Designing an antibody Fv against Paramecium ubiquitin-related modifier 1 homolog

How do you hold a surface that mixes charges with greasy patches and ends in two glycines? Charges need partners, hydrophobic side chains need cover, and glycine offers only backbone. That is the problem posed by ubiquitin-related modifier 1 homolog from Paramecium. All the structures and binding effects here are computed, not measured, and they could be mistaken.

Here is the target: MKIIVDFGGGLDICFENKKELTLEFEEQQIKMTDLITRLKTLCNPKKLDFFYTQQLRPGILVLINDADWELEDKEEAQLQHNDRVSFISTLHGG

And here is our starting Fv: VH: EVQLQQSGPELVKPGASVKISCKASGYTLTHNLVNWVKQSPEKSLEWIGEMVTLLRRTTYNQNFKAKATLTVDQSSSTAYMQLKSLTSEDSAVYYCARNNFRPSDNPEVLKEVWGTGTTVTVSS VL: DIQMTQSPASLSASVGATVTITCRTSENIGLFLAWYQQRQGKSPQLLVYAADELEDGVPSRFSGSGSGTQYSLKINSLQSEDVARYYCQHGYYHPLTFGGGTQLEIK

Predicted complex (target, then binder):
């Protein structure tokens, strides 16, 4: 399955300044927590605290196809082929 | 080119309210973070709050929760801040600033853009 | 709230000089520091975010550095258009706060 990920609010600095990634998964069904685990492995280790410590950094907005992930059960949200997931830092300045 | 045009100067009496507009041109405010900032000689720059335009979600500085109300009209690409119960301490220049959170090939869309500023003067 | 202390409050330097403005924070804010330039009569403009990342279109003579509680903005090869007031700002948590500013002048 394929997931499209985009980054806002400067989070792209954690991912080689790429504003969008297309990620492939062998599974036909994944959860948001599976996507976040993959992104943690792709994140620049020197900038990981900007993205994730013991949880996704507070102040990061997560959208699944432009809907707040809270409407989709957050970390337990089921993702479908070609879903677009957005991670947006809302804390201004960095 | 993205520009934020703010409403003009306001001269108002104590106890009145004002509503400051912040209009985007050349870009919509659908996928944006809009922050509001007060600039005064006494306290320099103060963050008032933020609006996540897609969700109409607001977060306020505690010091401004009783003073300011942030809204957005996505159809007109205009953000608003209402200030109420004005006193002389509210006399300042007020700015909006926006950050786009969607990918774009246009670097002008991706830059942080500040509004032109709105001077509010509360007469004694 | 995080207190942001800038120094110096003002400075004067010749064209071509290298100047450094510092920002000290009351708490460890990691990468979450920005620098702004405000020219007289104009709105603030973002120069640096995430402590050391230049905003698009900012000249490379500007650079940011620091971590923890100590941050610096450096301007190499100072030019006359760099006359402005400079602010640091943290984005670590709400409320966002700014330094008191540093006024830069040309000798």
């Amino acid at each position: 399955m394929k997931i499209i990920v985009d980054f806002g609010g400067g989070l792209d600095i954690c991912f080689e300044n790429k504003k969008e990634l297309t990620l492939e998964f062998e599974e036909q069904q994944i959860k948001m927590t599976d996507l976040i685990t993959r992104l943690k492995t792709l994140c620049n280790p020197k900038k990981l605290d900007f993205f994730y410590t013991q949880q996704l950094r507070p102040g990061i907005l997560v959208l699944i196809n432009d809907a707040d992930w809270e409407l989709e059960d957050k970390e337990e949200a089921q993702l479908q082929h070609n879903d677009r997931v957005s991670f947006i830092s809302t804390l201004h300045g960095g | 080119e993205v520009q934020l045009q703010q409403s003009g100067p306001e001269l108002v009496k104590p106890g009145a309210s004002v509503k400051i507009s912040c209009k985007a041109s050349g870009y919509t405010l659908t996928h944006n973070l809009v922050n509001w900032v007060k600039q005064s000689p006494e306290k320099s720059l103060e963050w008032i709050g933020e609006m996540v335009t897609l969700l109409r979600r607001t977060t306020y500085n505690q010091n401004f929760k009783a003073k300011a109300t942030l809204t957005v009209d996505q159809s007109s690409s205009t953000a608003y801040m209402q200030l109420k119960s004005l006193t002389s301490e509210d006399s300042a220049v007020y700015y909006c600033a926006r950050n786009n959170f969607r990918p774009s090939d246009n670097p002008e869309v991706l830059k942080e853009v500040w509004g032109t500023g709105t001077t509010v003067t509360v007469s004694s | 709230d995080i207190q942001m202390t800038q120094s110096p409050a003002s400075l004067s330097a010749s064209v071509g000089a290298t100047v450094t403005i510092t920002c000290r924070t009351s708490e460890n804010i990691g990468l979450f520091l920005a620098w702004y330039q405000q020219r007289q009569g104009k709105s603030p403009q973002l120069l640096v975010y995430a402590a050391d990342e230049l905003e698009d279109g900012v000249p490379s003579r500007f650079s940011g550095s620091g971590s923890g509680t100590q941050y610096s903005l450096k301007i190499n090869s100072l030019q006359s258009e760099d006359v402005a007031r400079y602010y640091c700002q943290h984005g670590y948590y709400h409320p966002l706060t700014f330094g008191g500013g540093t006024q830069l002048e040309i000798k």

Numbering runs sequentially along each chain, and antibody residues carry VH or VL. In the starting model, the target's tail, T90 to G94, lies between the two domains. VH faces the target's sheet and its acidic D6, D66 and D68, while VL meets target I13, K47, F50 and R57. We compare each design with the reference, the best so far, beginning with this one.

1. We begin with VH R57→Y/VL G91→D. The arginine grazes target L61 and D68, and the glycine's backbone hydrogen-bonds to target R57. This variant is predicted to bind about as tightly as the reference, which stays. The tyrosine hydrogen-bonds to target D68, and the aspartate reaches the tail, bonding to the G93 backbone. Contacts elsewhere drop away, perhaps cancelling the gains.

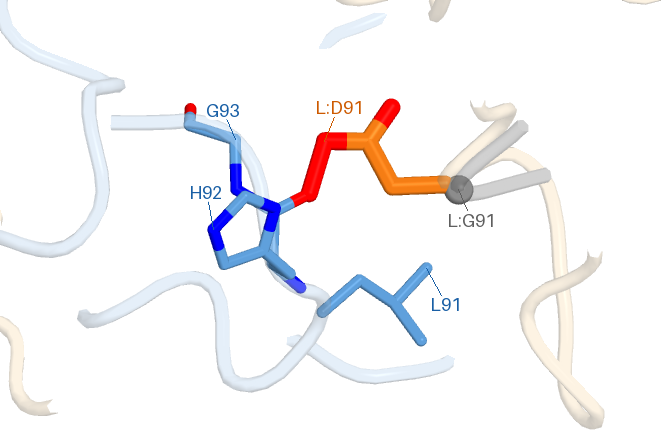
VL G91→D beside target L91, H92 and G93, with the old side chain gray, the new one orange and the target's residues blue. The close-ups each come from a single predicted structure, whose polar contacts are dashed; the text follows the consensus of the predictions, so the two can differ.

2. Next is VL L33→R/A34→E, in CDR-L1. The leucine skims target G93, and the alanine rests against it. The pair likely makes the binder neither tighter nor looser in our model. The arginine finds no lasting partner and the glutamate only brushes target H92, so the new charges seem to have little to do.

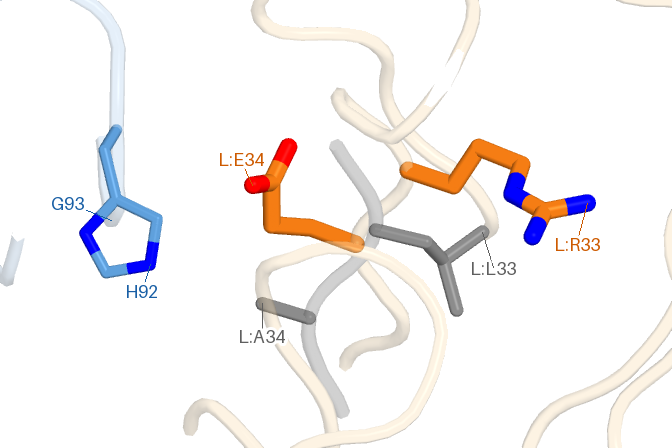
VL L33→R and A34→E with target H92 and G93.

3. Now take VH R57→K/VL G91→T, replacing the arginine near target D68 and the glycine bonded to target R57. Our model suggests that this enhances recognition, and both swaps enter the reference. The lysine forms a salt bridge with target D68, the threonine leans on target L91 and H92, and VH N35 and W114 now touch target G94. Better charge pairing and a snugger tail are both plausible reasons.

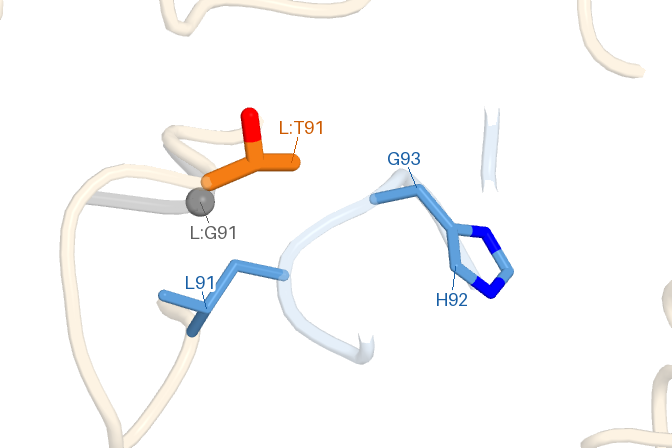
VL G91→T with target L91, H92 and G93.

4. In VH E112→N/VL H94→Y, we change a CDR-H3 glutamate that now just skirts the tail and a CDR-L3 histidine lying against target L91. The variant is expected to match the reference in binding. The asparagine makes no lasting contact, while the tyrosine keeps target L91 and hydrogen-bonds to T90. Contacts with target I13 and K19 are lost, possibly offsetting that bond.

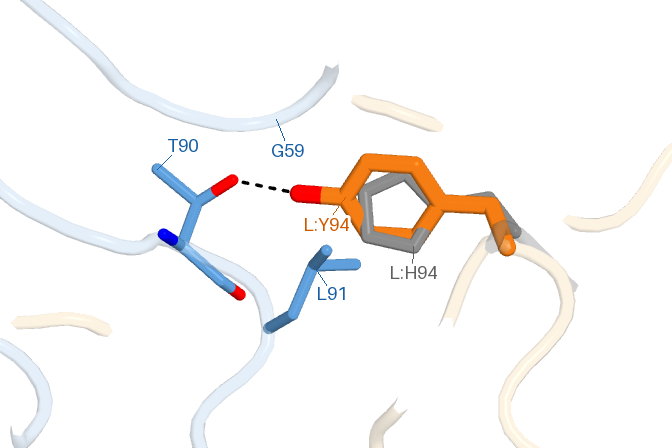
VL H94→Y with target G59, T90 and L91.

5. Consider VH R102→F/VL D52→G. This CDR-H3 arginine bridges target D6 and D66 and hydrogen-bonds to S86, despite the like charge of R84 nearby. The aspartate only grazes target K47. These swaps are predicted to give a looser binder, and we leave them behind. Neither new residue engages the target. Phenylalanine cannot pair with carboxylates, so the lost salt bridges are the natural suspect, though we never see that swap alone.

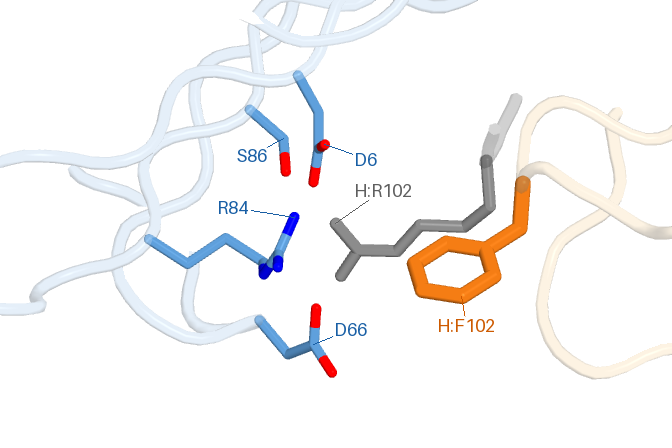
VH R102→F with target D6, D66, R84 and S86.

6. We turn to VH L110→F/VL E53→N. The leucine lies along target K19, and the glutamate touches target I13 and pairs with K47. Our model suggests that recognition is unaffected. The phenylalanine keeps the K19 contact, while the asparagine gives up the salt bridge, which therefore looks dispensable.

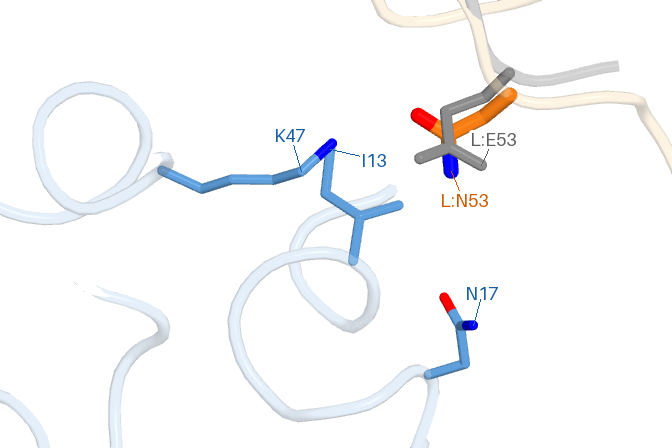
VL E53→N with target I13, N17 and K47.

7. Then comes VH N32→S/VL T91→G. The asparagine has no regular partner on the target, and the threonine sits against target L91 and H92. By our prediction, this variant may well bind about as tightly as the reference. The serine is equally idle, and the glycine loosens the contact with the tail. Apparently the threonine alone does not account for design 3.

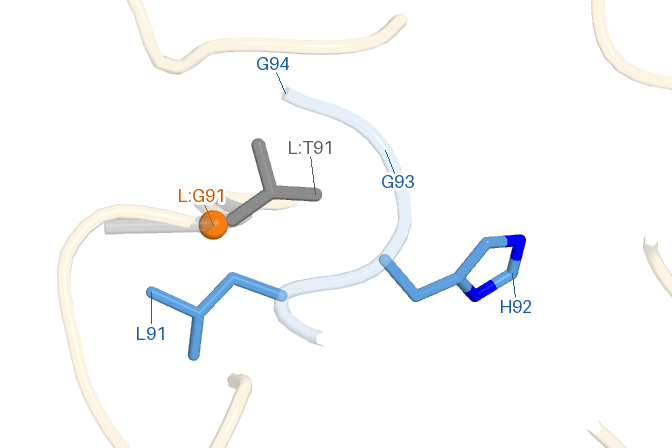
VL T91→G with target L91, H92, G93 and G94.

8. With VL Y49→W/A50→H, we replace a framework tyrosine on target I13 and a CDR-L2 alanine on target F50. Predicted binding ends up neither tighter nor looser. The tryptophan covers target G10 as well as I13, but the histidine loses F50. That looks like an even trade.

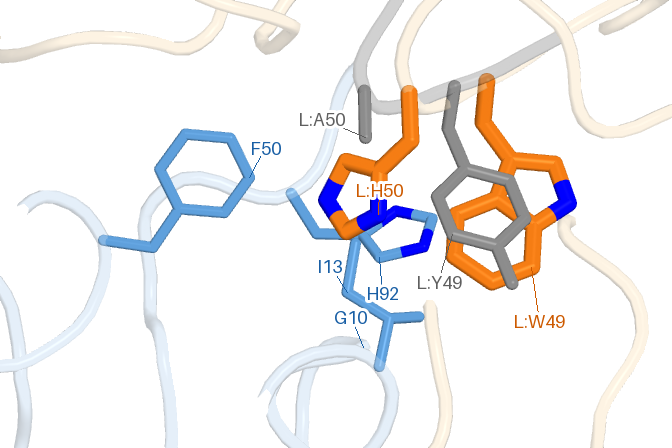
VL Y49→W and A50→H with target G10, I13, F50 and H92.

9. Now try VH L110→D/VL T91→G, removing the leucine against target K19 and the threonine against the tail. Our model suggests no real change in recognition. The aspartate forms a salt bridge with target K19, and the glycine regains its backbone bond to target R57. A new ion pair may earn little once both charges pay to shed water.

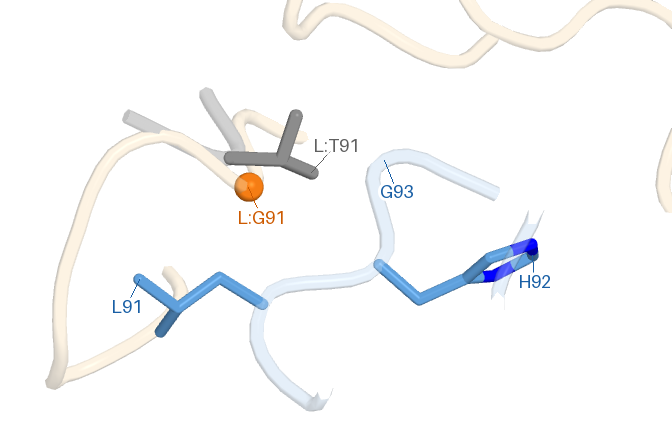
VL T91→G with target L91, H92 and G93.

10. Next we have VH L55→Y/VL Y92→V. The CDR-H2 leucine touches target L63 and D68, and the CDR-L3 tyrosine bonds through its backbone to target R57. This variant is predicted to bind less tightly than the reference, so it goes no further. Yet those contacts survive, and VH Y55 even adds a hydrogen bond to target D68. The contacts do not explain the loss.

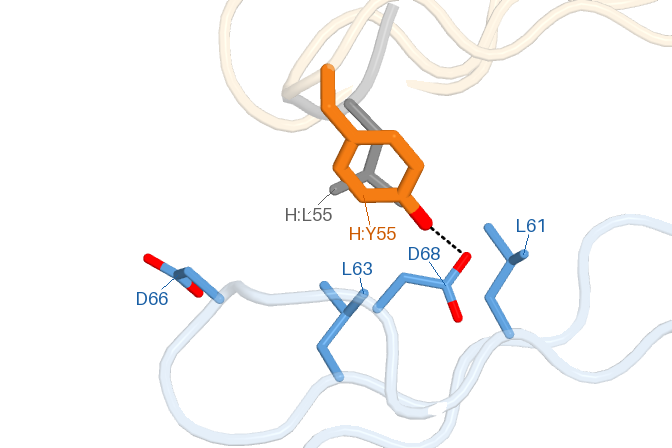
VH L55→Y with target L61, L63, D66 and D68.

11. In VL L31→E/T91→G, the outgoing leucine rests on target F50 and the threonine on target L91 and H92. The pair leaves computed binding about where it is. The glutamate pairs with target K47, while several contacts with target G94 disappear. Gain and loss may simply balance.

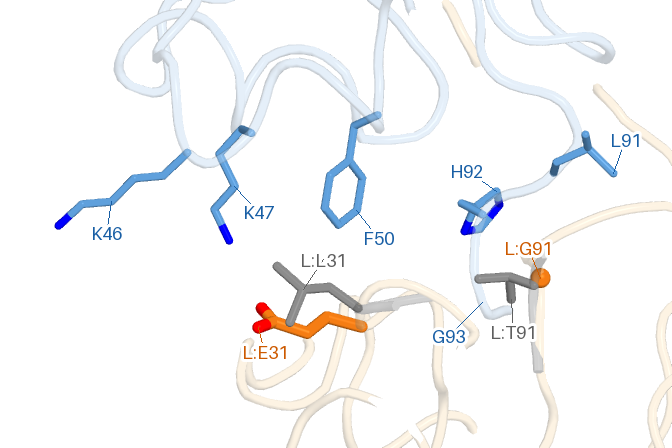
VL L31→E and T91→G with target K46, K47, F50, L91, H92 and G93.

12. Look now at VH E112→L/VL Q89→L. The glutamate skirts the tail, and the glutamine touches target G93 and hydrogen-bonds to the G94 backbone. Our model suggests that this severely hinders recognition, and we discard it. The model cannot place the Fv reliably, so we have no new contacts to read. Leucines cannot hydrogen-bond through their side chains, and the tail's polar groups may be left without partners.

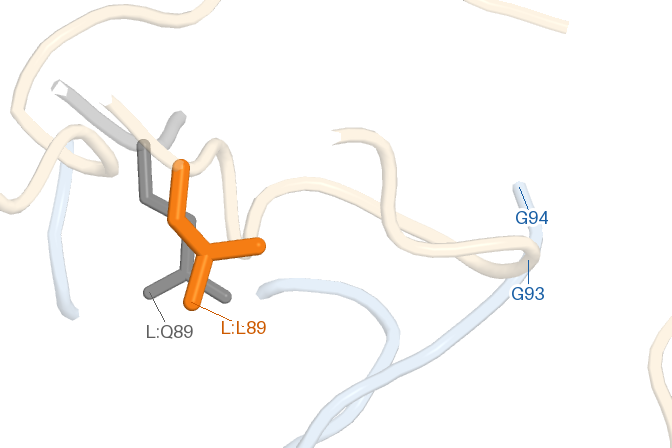
VL Q89→L with target G93 and G94.

13. The swaps VH K57→S/VL E53→Y replace the lysine paired with target D68 and the glutamate that meets target I13 and K47. This variant is expected to bind about as tightly as the reference. The serine falls out of contact, and the tyrosine keeps only I13. So neither salt bridge seems essential, and design 3 resists a single explanation.

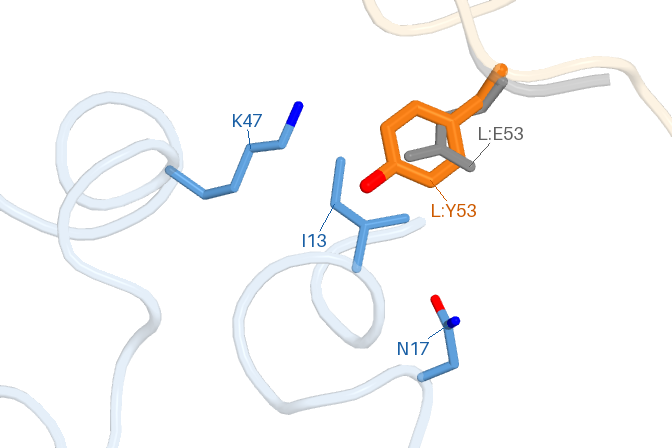
VL E53→Y with target I13, N17 and K47.

14. Here is VH K57→S/VL F32→Y. The lysine again starts out paired with target D68, and the CDR-L1 phenylalanine lies against target F50 and R57. The predicted result is a looser binder, and the reference stands. The serine makes no contact, while the tyrosine adds hydrogen bonds to target R57 and the backbone of D49 and F50. Since design 13 tolerates the serine, suspicion falls on the hydroxyl, whose burial may cost more than its bonds repay.

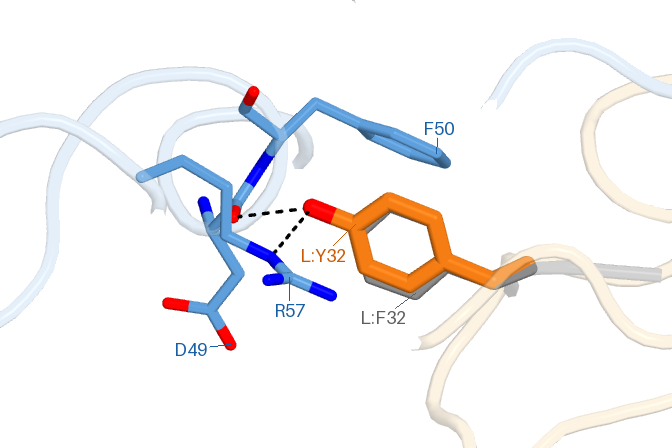
VL F32→Y with target D49, F50 and R57.

15. We move to VH L54→I/N99→R. The CDR-H2 leucine touches target D66, and the CDR-H3 asparagine hydrogen-bonds to target H92. Our model suggests that this greatly enhances recognition, and it becomes the reference. The isoleucine keeps D66, while the arginine both bonds to H92 and lies against it. VL F32 gains target L91, and VL Y36 bonds to the H92 backbone. A better-enclosed tail is the likely reason, though the two swaps share the credit.

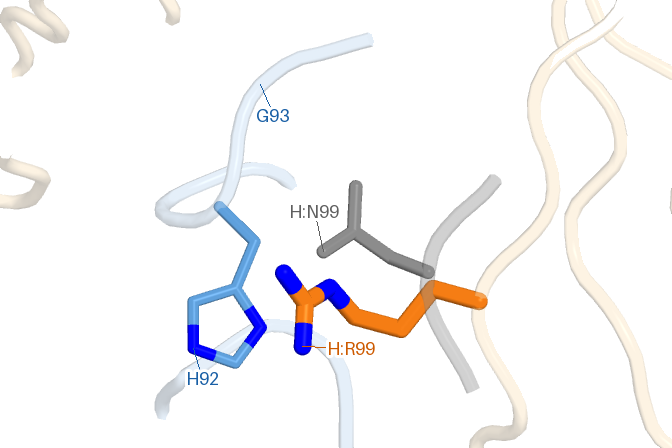
VH N99→R with target H92 and G93.

16. Take VL F32→T/E53→Y. The phenylalanine now touches target F50, R57 and L91, and the glutamate meets target I13 and K47. This variant is predicted to bind far less tightly than the reference, and we set it aside. The threonine loses L91, the tyrosine keeps only I13, and VL L31 slips off target F50. Design 13 tolerates the tyrosine, albeit on an earlier reference, so the missing phenyl ring is the likelier cause.

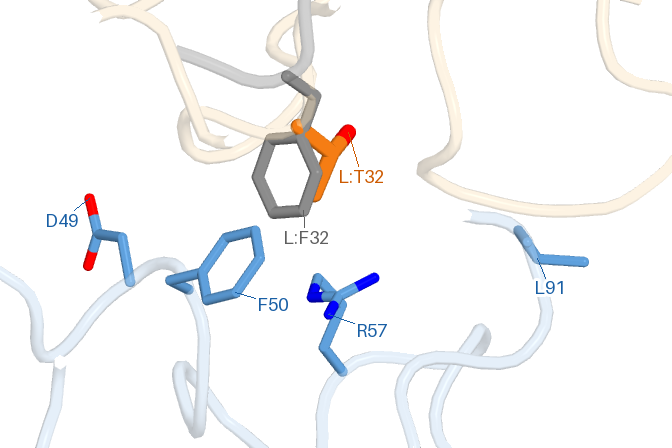
VL F32→T with target D49, F50, R57 and L91.

17. Now for VH L55→I/VL L31→E. The VH leucine spans target L61, L63, A67 and D68, and the VL leucine rests on target F50. These swaps are expected to make a tighter binder, and both join the reference. The isoleucine keeps only L63, and the glutamate stays on F50 without the salt bridge of design 11. Those contacts hardly explain a gain, though VL T91 now hydrogen-bonds to the target's T90 backbone, which may help.

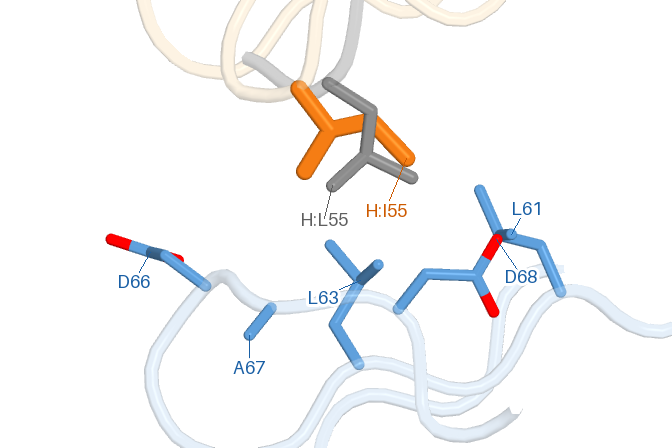
VH L55→I with target L61, L63, D66, A67 and D68.

18. In VH L33→P/L110→I, we replace a CDR-H1 leucine on target I88 and the leucine on target K19. Our model suggests that recognition suffers badly, so the reference stays. The proline meets target T90 instead, the isoleucine loses K19, and the whole Fv shifts, shedding contacts with target D6, D66 and F50. Proline may distort its loop, but the branched isoleucine could also upset CDR-H3.

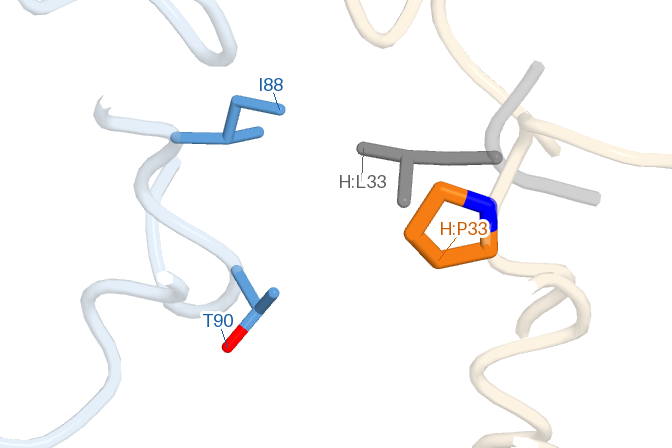
VH L33→P with target I88 and T90.

The best design overall is number 17, carrying VH L54→I/L55→I/R57→K/N99→R and VL L31→E/G91→T. It is predicted to bind far better than the start, with a confidently modelled interface.

Its sequence is: VH: EVQLQQSGPELVKPGASVKISCKASGYTLTHNLVNWVKQSPEKSLEWIGEMVTIIRKTTYNQNFKAKATLTVDQSSSTAYMQLKSLTSEDSAVYYCARRNFRPSDNPEVLKEVWGTGTTVTVSS VL: DIQMTQSPASLSASVGATVTITCRTSENIGEFLAWYQQRQGKSPQLLVYAADELEDGVPSRFSGSGSGTQYSLKINSLQSEDVARYYCQHTYYHPLTFGGGTQLEIK

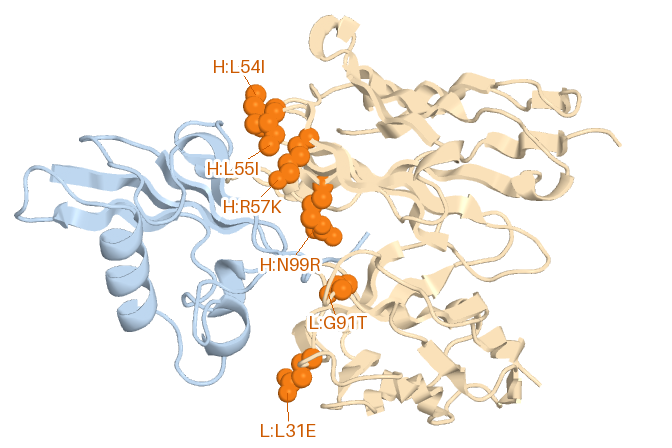
The whole final complex, with the target pale blue, the binder pale orange and side chains that differ from the start as orange spheres.

So what does this target want? Remembering that the swaps come in pairs, the predictions favor enclosing its tail with hydrogen-bonding side chains: VH R99 at target H92, and VL Y36 and Q89 at the backbone. They favor phenylalanine at VL 32 against target F50, R57 and L91, and arginine at VH 102 between target D6 and D66. Over the sheet they favor hydrophobic cover, with VH L33 and F101 on target I88 and VH I55 on L63, and isoleucine at VH 54 beside target D66. The salt bridges to target D68, K47 and K19 look optional. The changes to avoid are leucines in place of the tail's polar neighbors, a smaller or hydroxylated side chain at VL 32, loss of the charge at VH 102 and, less certainly, proline at VH 33 or tyrosine at VH 55 with valine at VL 92. An extra hydrogen bond is no guarantee of better predicted binding.